# A nanobody against copper resistance protein C

The target is copper resistance protein C from Gammaproteobacteria, possibly a single domain of it.

Target sequence: MKSSNVIRSFALVLAIAAGQFSLQVAHAHAALQQSTPAANAVVASPGQIDLVFNETLIPRASRLKLLMKHGSSTMPIENFTTEIVNNGKTLRAKLPGPLAPGVYTVEYRAVGGDNHPMPGSFSFTVR

Starting nanobody, numbered sequentially along the chain: QVQLQESGGGLVQAGGSLTLSCAVSGLTFSTYNMGWFRQAPGKEREFVAAISSSGSNAYYTDSVKGRFTISRDNAKNTVFLQMNSLKPEDTAVYYCAADDQAWVGIAKQAEQYDYWGQGTQVTVSS

All structures and binding effects described here were computed, and none was measured.

## CDR3 against the Thr82 and Arg63 strands

The first mutant carried p.Lys108Thr in CDR3. Lys108 had rested against the target's Thr81 and shared a backbone-to-backbone hydrogen bond with its Thr82. The mutation was favored by the calculation, and this mutant became the parent. Thr108 kept both interactions and added a side-chain hydrogen bond to the Thr82 backbone. A short, β-branched residue may suit this strand-like pairing better than a long, flexible lysine.

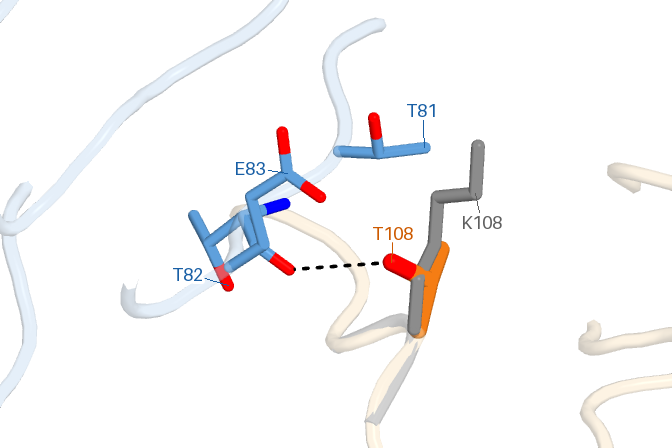
The p.Lys108Thr site beside target Thr81, Thr82 and Glu83, with the old side chain gray, the new one orange and target residues blue. Only one of the repeated predictions is pictured each time, with dashes for its possible hydrogen bonds; the text follows the consensus of the predictions, so the two can differ.

Next came p.Val104Tyr, at a CDR3 position where valine had touched the target's Lys65, Glu78 and Phe80. It was predicted to strengthen binding and was carried forward. The tyrosine lay along a different patch, target Arg63, Leu64 and Lys65. Its broad ring probably covered the aliphatic stems of the two basic residues better than valine could.

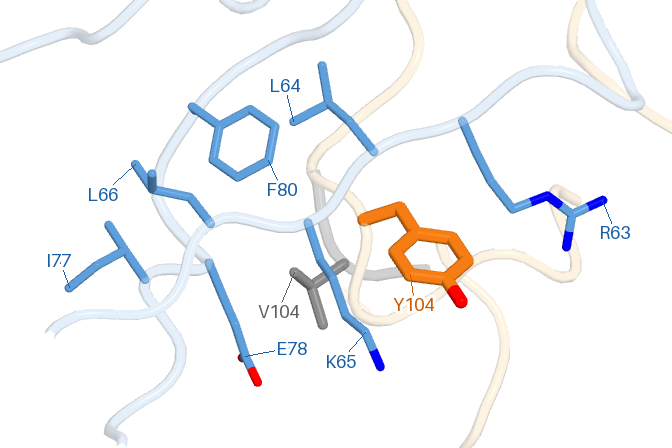
The p.Val104Tyr site with target Arg63, Leu64, Lys65, Glu78 and Phe80 among the residues around it.

With p.Tyr104Arg, the ring lying on target Arg63, Leu64 and Lys65 gave way to a long cationic side chain. The calculation disfavored this, so the parent kept its tyrosine. Arg104 only grazed target Leu64, Phe80 and Thr82. The binder's Gln101 also lost contact with Arg63, while its Trp103 picked up target Arg63 and Tyr108. A positive charge was probably a poor match for a patch already flanked by arginine and lysine.

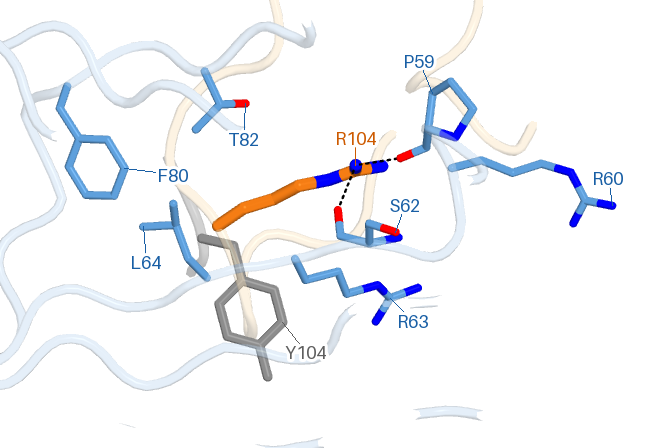
The p.Tyr104Arg site, including target Arg60, Arg63, Leu64, Phe80 and Thr82.

## CDR1 and the CDR3 stretch from 108 to 112

In CDR1, p.Thr31Ser replaced a residue that had no consistent contact with the target. Predicted binding was essentially unchanged, and the parent stayed. Ser31 made no steady contact either. Elsewhere in the model, the binder's Trp103 took over target Arg63 and Leu64 from Tyr104, which moved toward target Pro76. This suggested that the two aromatic residues could trade places at little cost.

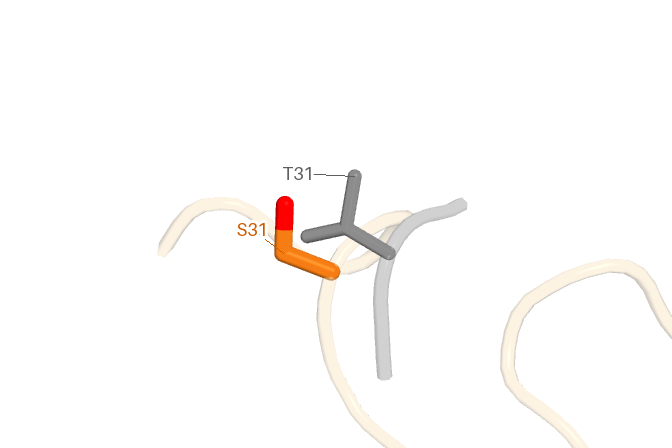
The p.Thr31Ser site, with no target residue near enough to be drawn.

The mutation p.Gln112Lys altered a CDR3 residue that had leaned on Pro59, in a helical stretch of the target. It was predicted to destabilize the complex severely and was dropped. Lys112 still touched Pro59, reached target Ile84, and formed hydrogen bonds to the Ser62 backbone and, through its own backbone, to Arg63. However, it also put a positive charge close to Arg63. That repulsion probably outweighed the added contacts.

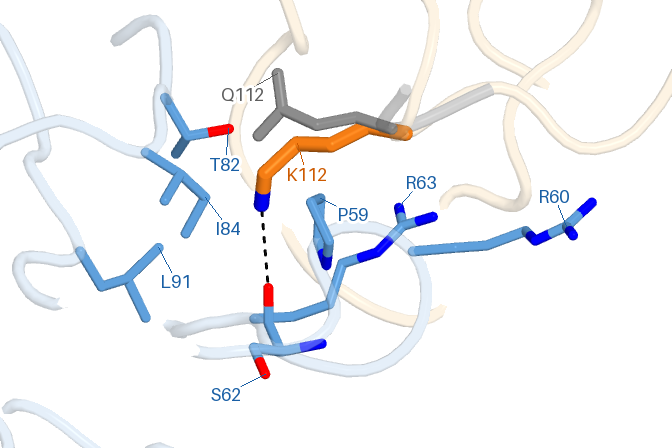
The p.Gln112Lys site among target residues including Pro59, Arg60, Ser62, Arg63 and Ile84.

The following mutant, p.Thr108Val, exchanged a hydroxyl for a methyl group. In this model of the parent, Thr108 had touched target Thr81 and paired with the Thr82 backbone. The calculation had no real preference, and threonine was retained. Val108 made the same interactions. The earlier gain over lysine therefore seemed to come from the compact, branched shape or the loss of the charge, with the hydroxyl contributing little.

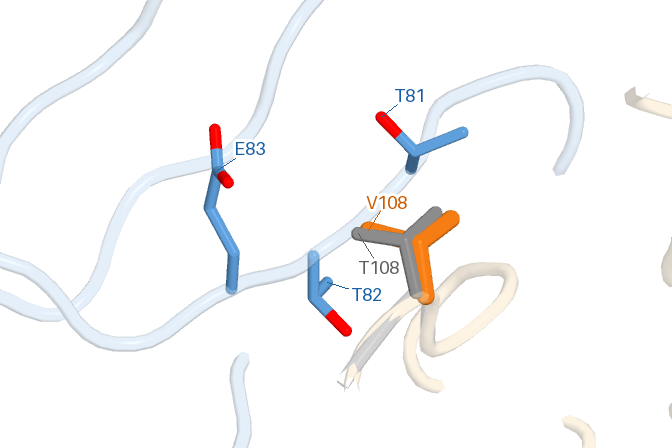
The p.Thr108Val site next to target Thr81, Thr82 and Glu83.

One position along, p.Gln109Asn shortened a side chain that had packed against target Glu83 and Ile84 and hydrogen-bonded to the Ile84 backbone. Binding was predicted to weaken, and Gln109 stayed. Asparagine preserved the hydrogen bond and the Glu83 contact but no longer packed against Ile84, so glutamine's extra methylene probably supplied useful reach. The binder's Trp103 and Tyr104 also shifted, but just as they had in the neutral p.Thr31Ser mutant, which made that an unlikely cause.

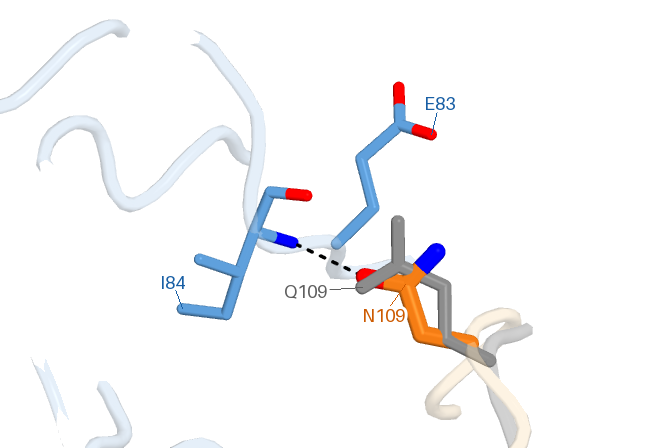
The p.Gln109Asn site facing target Glu83 and Ile84.

## The CDR loops around target Asn79 to Thr82

All three CDRs were changed in p.Asn33Asp + p.Tyr59His + p.Trp103Gly. The binder's Asn33 had made no lasting target contact. Its Tyr59 had packed against target Asn79, Phe80, Thr81 and Pro96, with hydrogen bonds to Asn79 and the Phe80 backbone, and its Trp103 had rested on target Lys65. Together the mutations were predicted to stabilize the complex, making this mutant the new parent.

Asp33 remained out of contact, His59 touched only Thr81, and Gly103 merely brushed Lys65 and Glu78. The binder's Gln101 gained a hydrogen bond to target Arg109. With so much contact lost, the interface did not readily explain the gain. Removing the tryptophan may have let CDR3 settle, or the added negative charge may have suited this basic surface, but no mutation was tested alone and none could be credited.

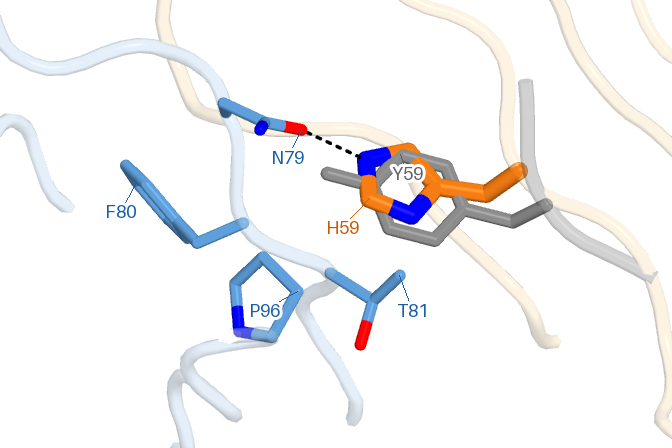
The p.Tyr59His site with target Asn79, Phe80, Thr81 and Pro96.

Three consecutive CDR3 residues were replaced in p.Tyr104Leu + p.Gly105Arg + p.Ile106Leu. Tyr104 had covered target Arg63, Leu64 and Lys65 and, in this parent, hydrogen-bonded to Arg109. Gly105 had lightly touched target Glu78, Phe80 and Thr82, while the Ile106 backbone had paired with those of Phe80 and Thr82. The calculation strongly disfavored the combination, and it was discarded. No reliable binding pose emerged, so new contacts could not be assigned. Loss of the ring, crowding at position 105 and loss of β-branching at position 106 were all possible causes.

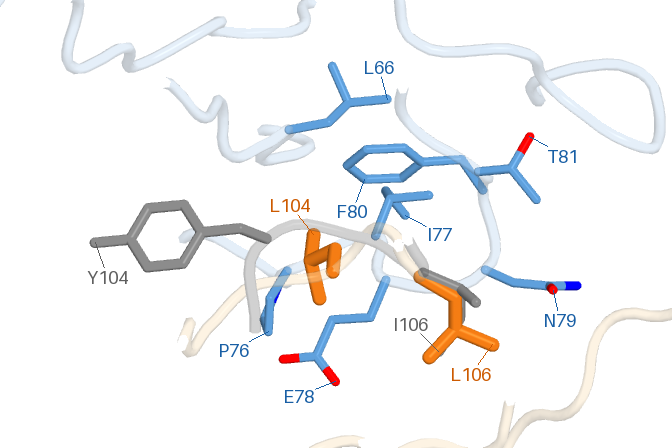
The p.Tyr104Leu and p.Ile106Leu sites, with the mutant laid onto the parent's pose near target Leu66 and Pro76 to Thr81.

The mutation p.Thr108Val was then tried in the current parent, where Thr108 touched target Thr81 and bonded to the Thr82 backbone through both its main chain and its side chain. Once again the predicted stability of the complex hardly moved, and the parent was kept. Valine held the backbone pairing and the Thr81 contact, lost the side-chain hydrogen bond and added contact with target Glu83. The hydroxyl thus appeared dispensable in both backgrounds.

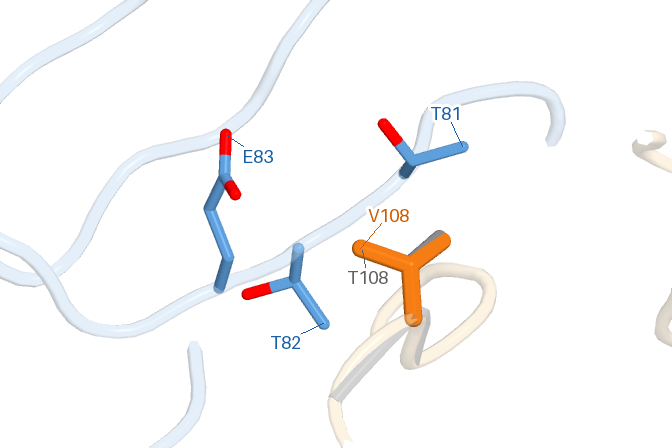
The p.Thr108Val site in this parent, alongside target Thr81, Thr82 and Glu83.

## The rim near target Pro59 and Arg60

A charge reversal, p.Glu111Arg, was made at a CDR3 residue that had packed against target Pro59. It was neither favored nor disfavored by the calculation and was not adopted. Arg111 kept the Pro59 contact and added a hydrogen bond to the backbone of target Ile84. Unlike Lys112, it showed no close approach to Arg63, which may be why a positive charge was tolerated here.

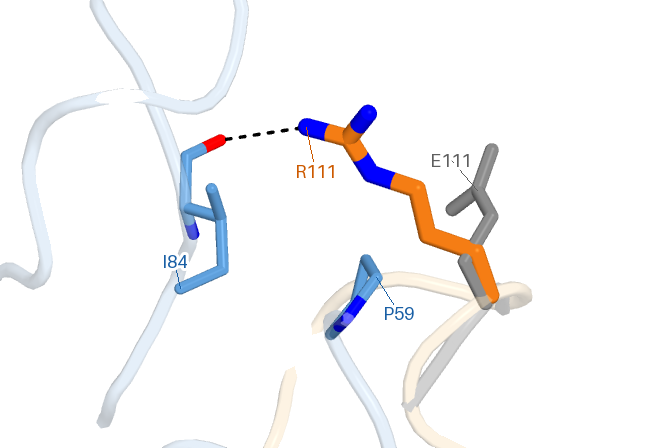
The p.Glu111Arg site with target Pro59 and Ile84.

In p.Asp100Asn, a CDR3 carboxylate with no stable target contact became an amide. The calculation found no appreciable difference, leaving the parent in place. Asn100 likewise stayed clear of the target, so there was apparently no direct interaction to gain or lose.

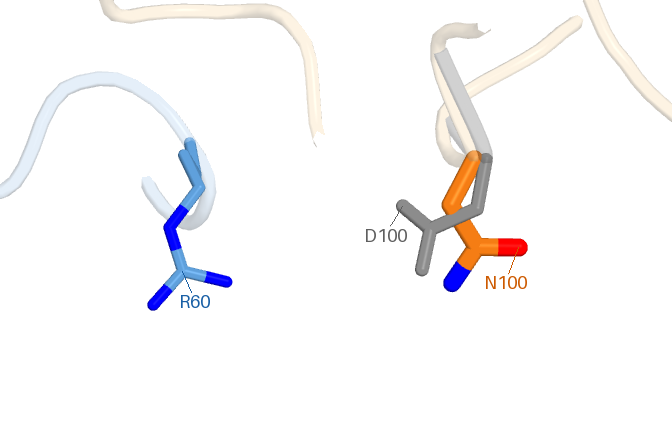
The p.Asp100Asn site and target Arg60.

The same substitution further along CDR3, p.Asp114Asn, acted on a residue that had formed a salt bridge with target Arg60. Predicted binding remained about level, and Asp114 was retained. The asparagine made only glancing contact with Arg60. The bridge thus seemed to be worth little, as is common for ion pairs exposed to water.

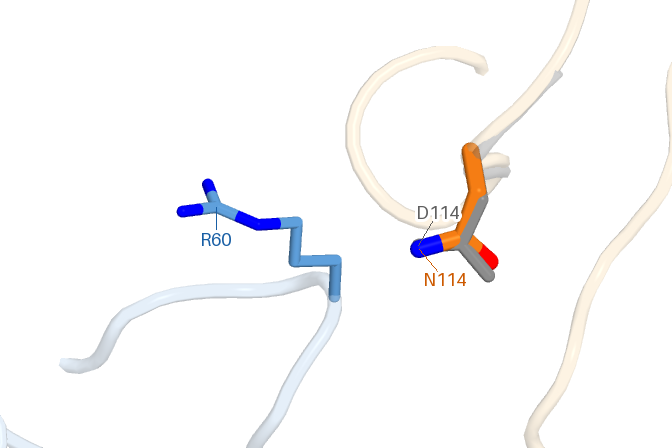
The p.Asp114Asn site opposite target Arg60.

With p.Glu111Gln, the binder residue resting on target Pro59 lost its charge but kept its size. This was predicted neither to strengthen nor to weaken binding, and the parent did not change. Gln111 touched Pro59 as before. Acidic, basic and neutral residues had now fared alike, suggesting that the contact relied on the aliphatic stem they share.

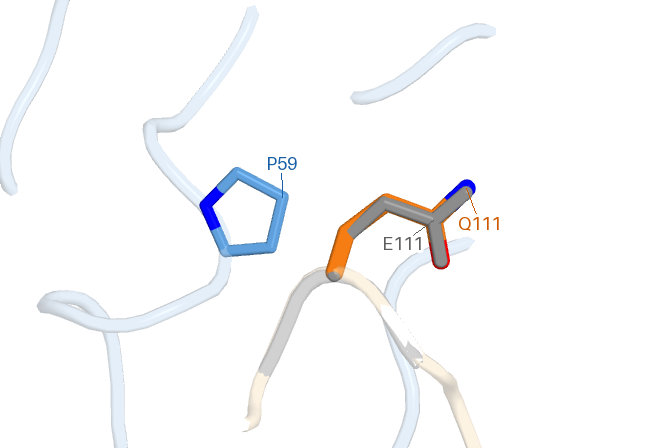
The p.Glu111Gln site against target Pro59.

## CDR3 between target Leu64 and Phe80

The mutation p.Gly105Thr introduced a side chain where the binder's glycine had only skimmed target Glu78, Phe80 and Thr82. It was predicted to weaken binding greatly and was not kept. Thr105 packed against target Phe80, Thr81 and Thr82 and hydrogen-bonded to the Leu64 backbone through both its main chain and its side chain.

Other binder residues moved too. Asn57 met target Glu78, Glu111 paired with the Arg60 backbone, and Gln112 packed against Arg63 but lost its hydrogen bond to the Thr82 backbone. The added contacts did not explain the loss. The site may need glycine's small size or backbone freedom, which would also fit the result for the triple mutant containing Arg105.

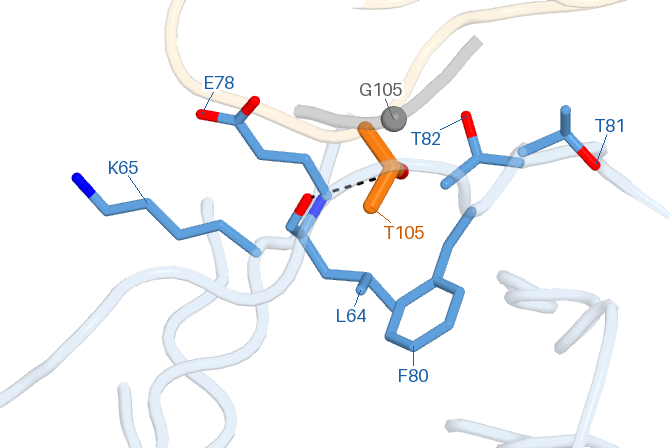
The p.Gly105Thr site surrounded by target Leu64, Lys65, Glu78, Phe80, Thr81 and Thr82.

## The resulting design and the target's preferences

The best design overall carried p.Asn33Asp + p.Tyr59His + p.Trp103Gly + p.Val104Tyr + p.Lys108Thr. It was predicted to bind far more strongly than the starting nanobody, and its interface was modelled with confidence.

Its sequence: QVQLQESGGGLVQAGGSLTLSCAVSGLTFSTYDMGWFRQAPGKEREFVAAISSSGSNAHYTDSVKGRFTISRDNAKNTVFLQMNSLKPEDTAVYYCAADDQAGYGIATQAEQYDYWGQGTQVTVSS

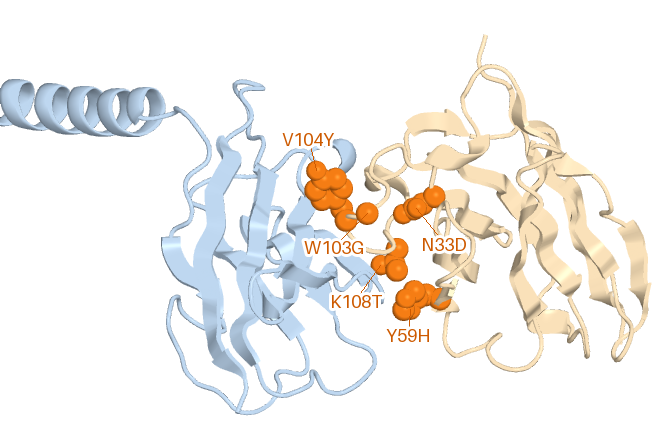
The whole final complex, with the target pale blue, the binder pale orange and side chains that differ from the start shown as orange spheres.

The predictions favored a binder whose CDR3 paired, through the backbones of positions 106 and 108, with target Phe80 and Thr82. Position 108 suited a small β-branched residue, threonine or valine, and glutamine at 109 had the length to pack against target Ile84. Tyrosine at 104 covered target Arg63 to Lys65 and reached Arg109, while 105 was best left as glycine and 112 as a neutral glutamine. Asp33, His59 and Gly103 were favored only as a set. The binder's Asp99 formed a salt bridge with target Arg63 in both the starting and final models, but its value went untested.

The calculation tolerated the substitutions tried at binder positions 31, 100, 111 and 114. It disfavored positive charge at 104 or 112 near target Arg63, a shorter amide at 109, and added bulk at 105, even when the new residue made more contacts.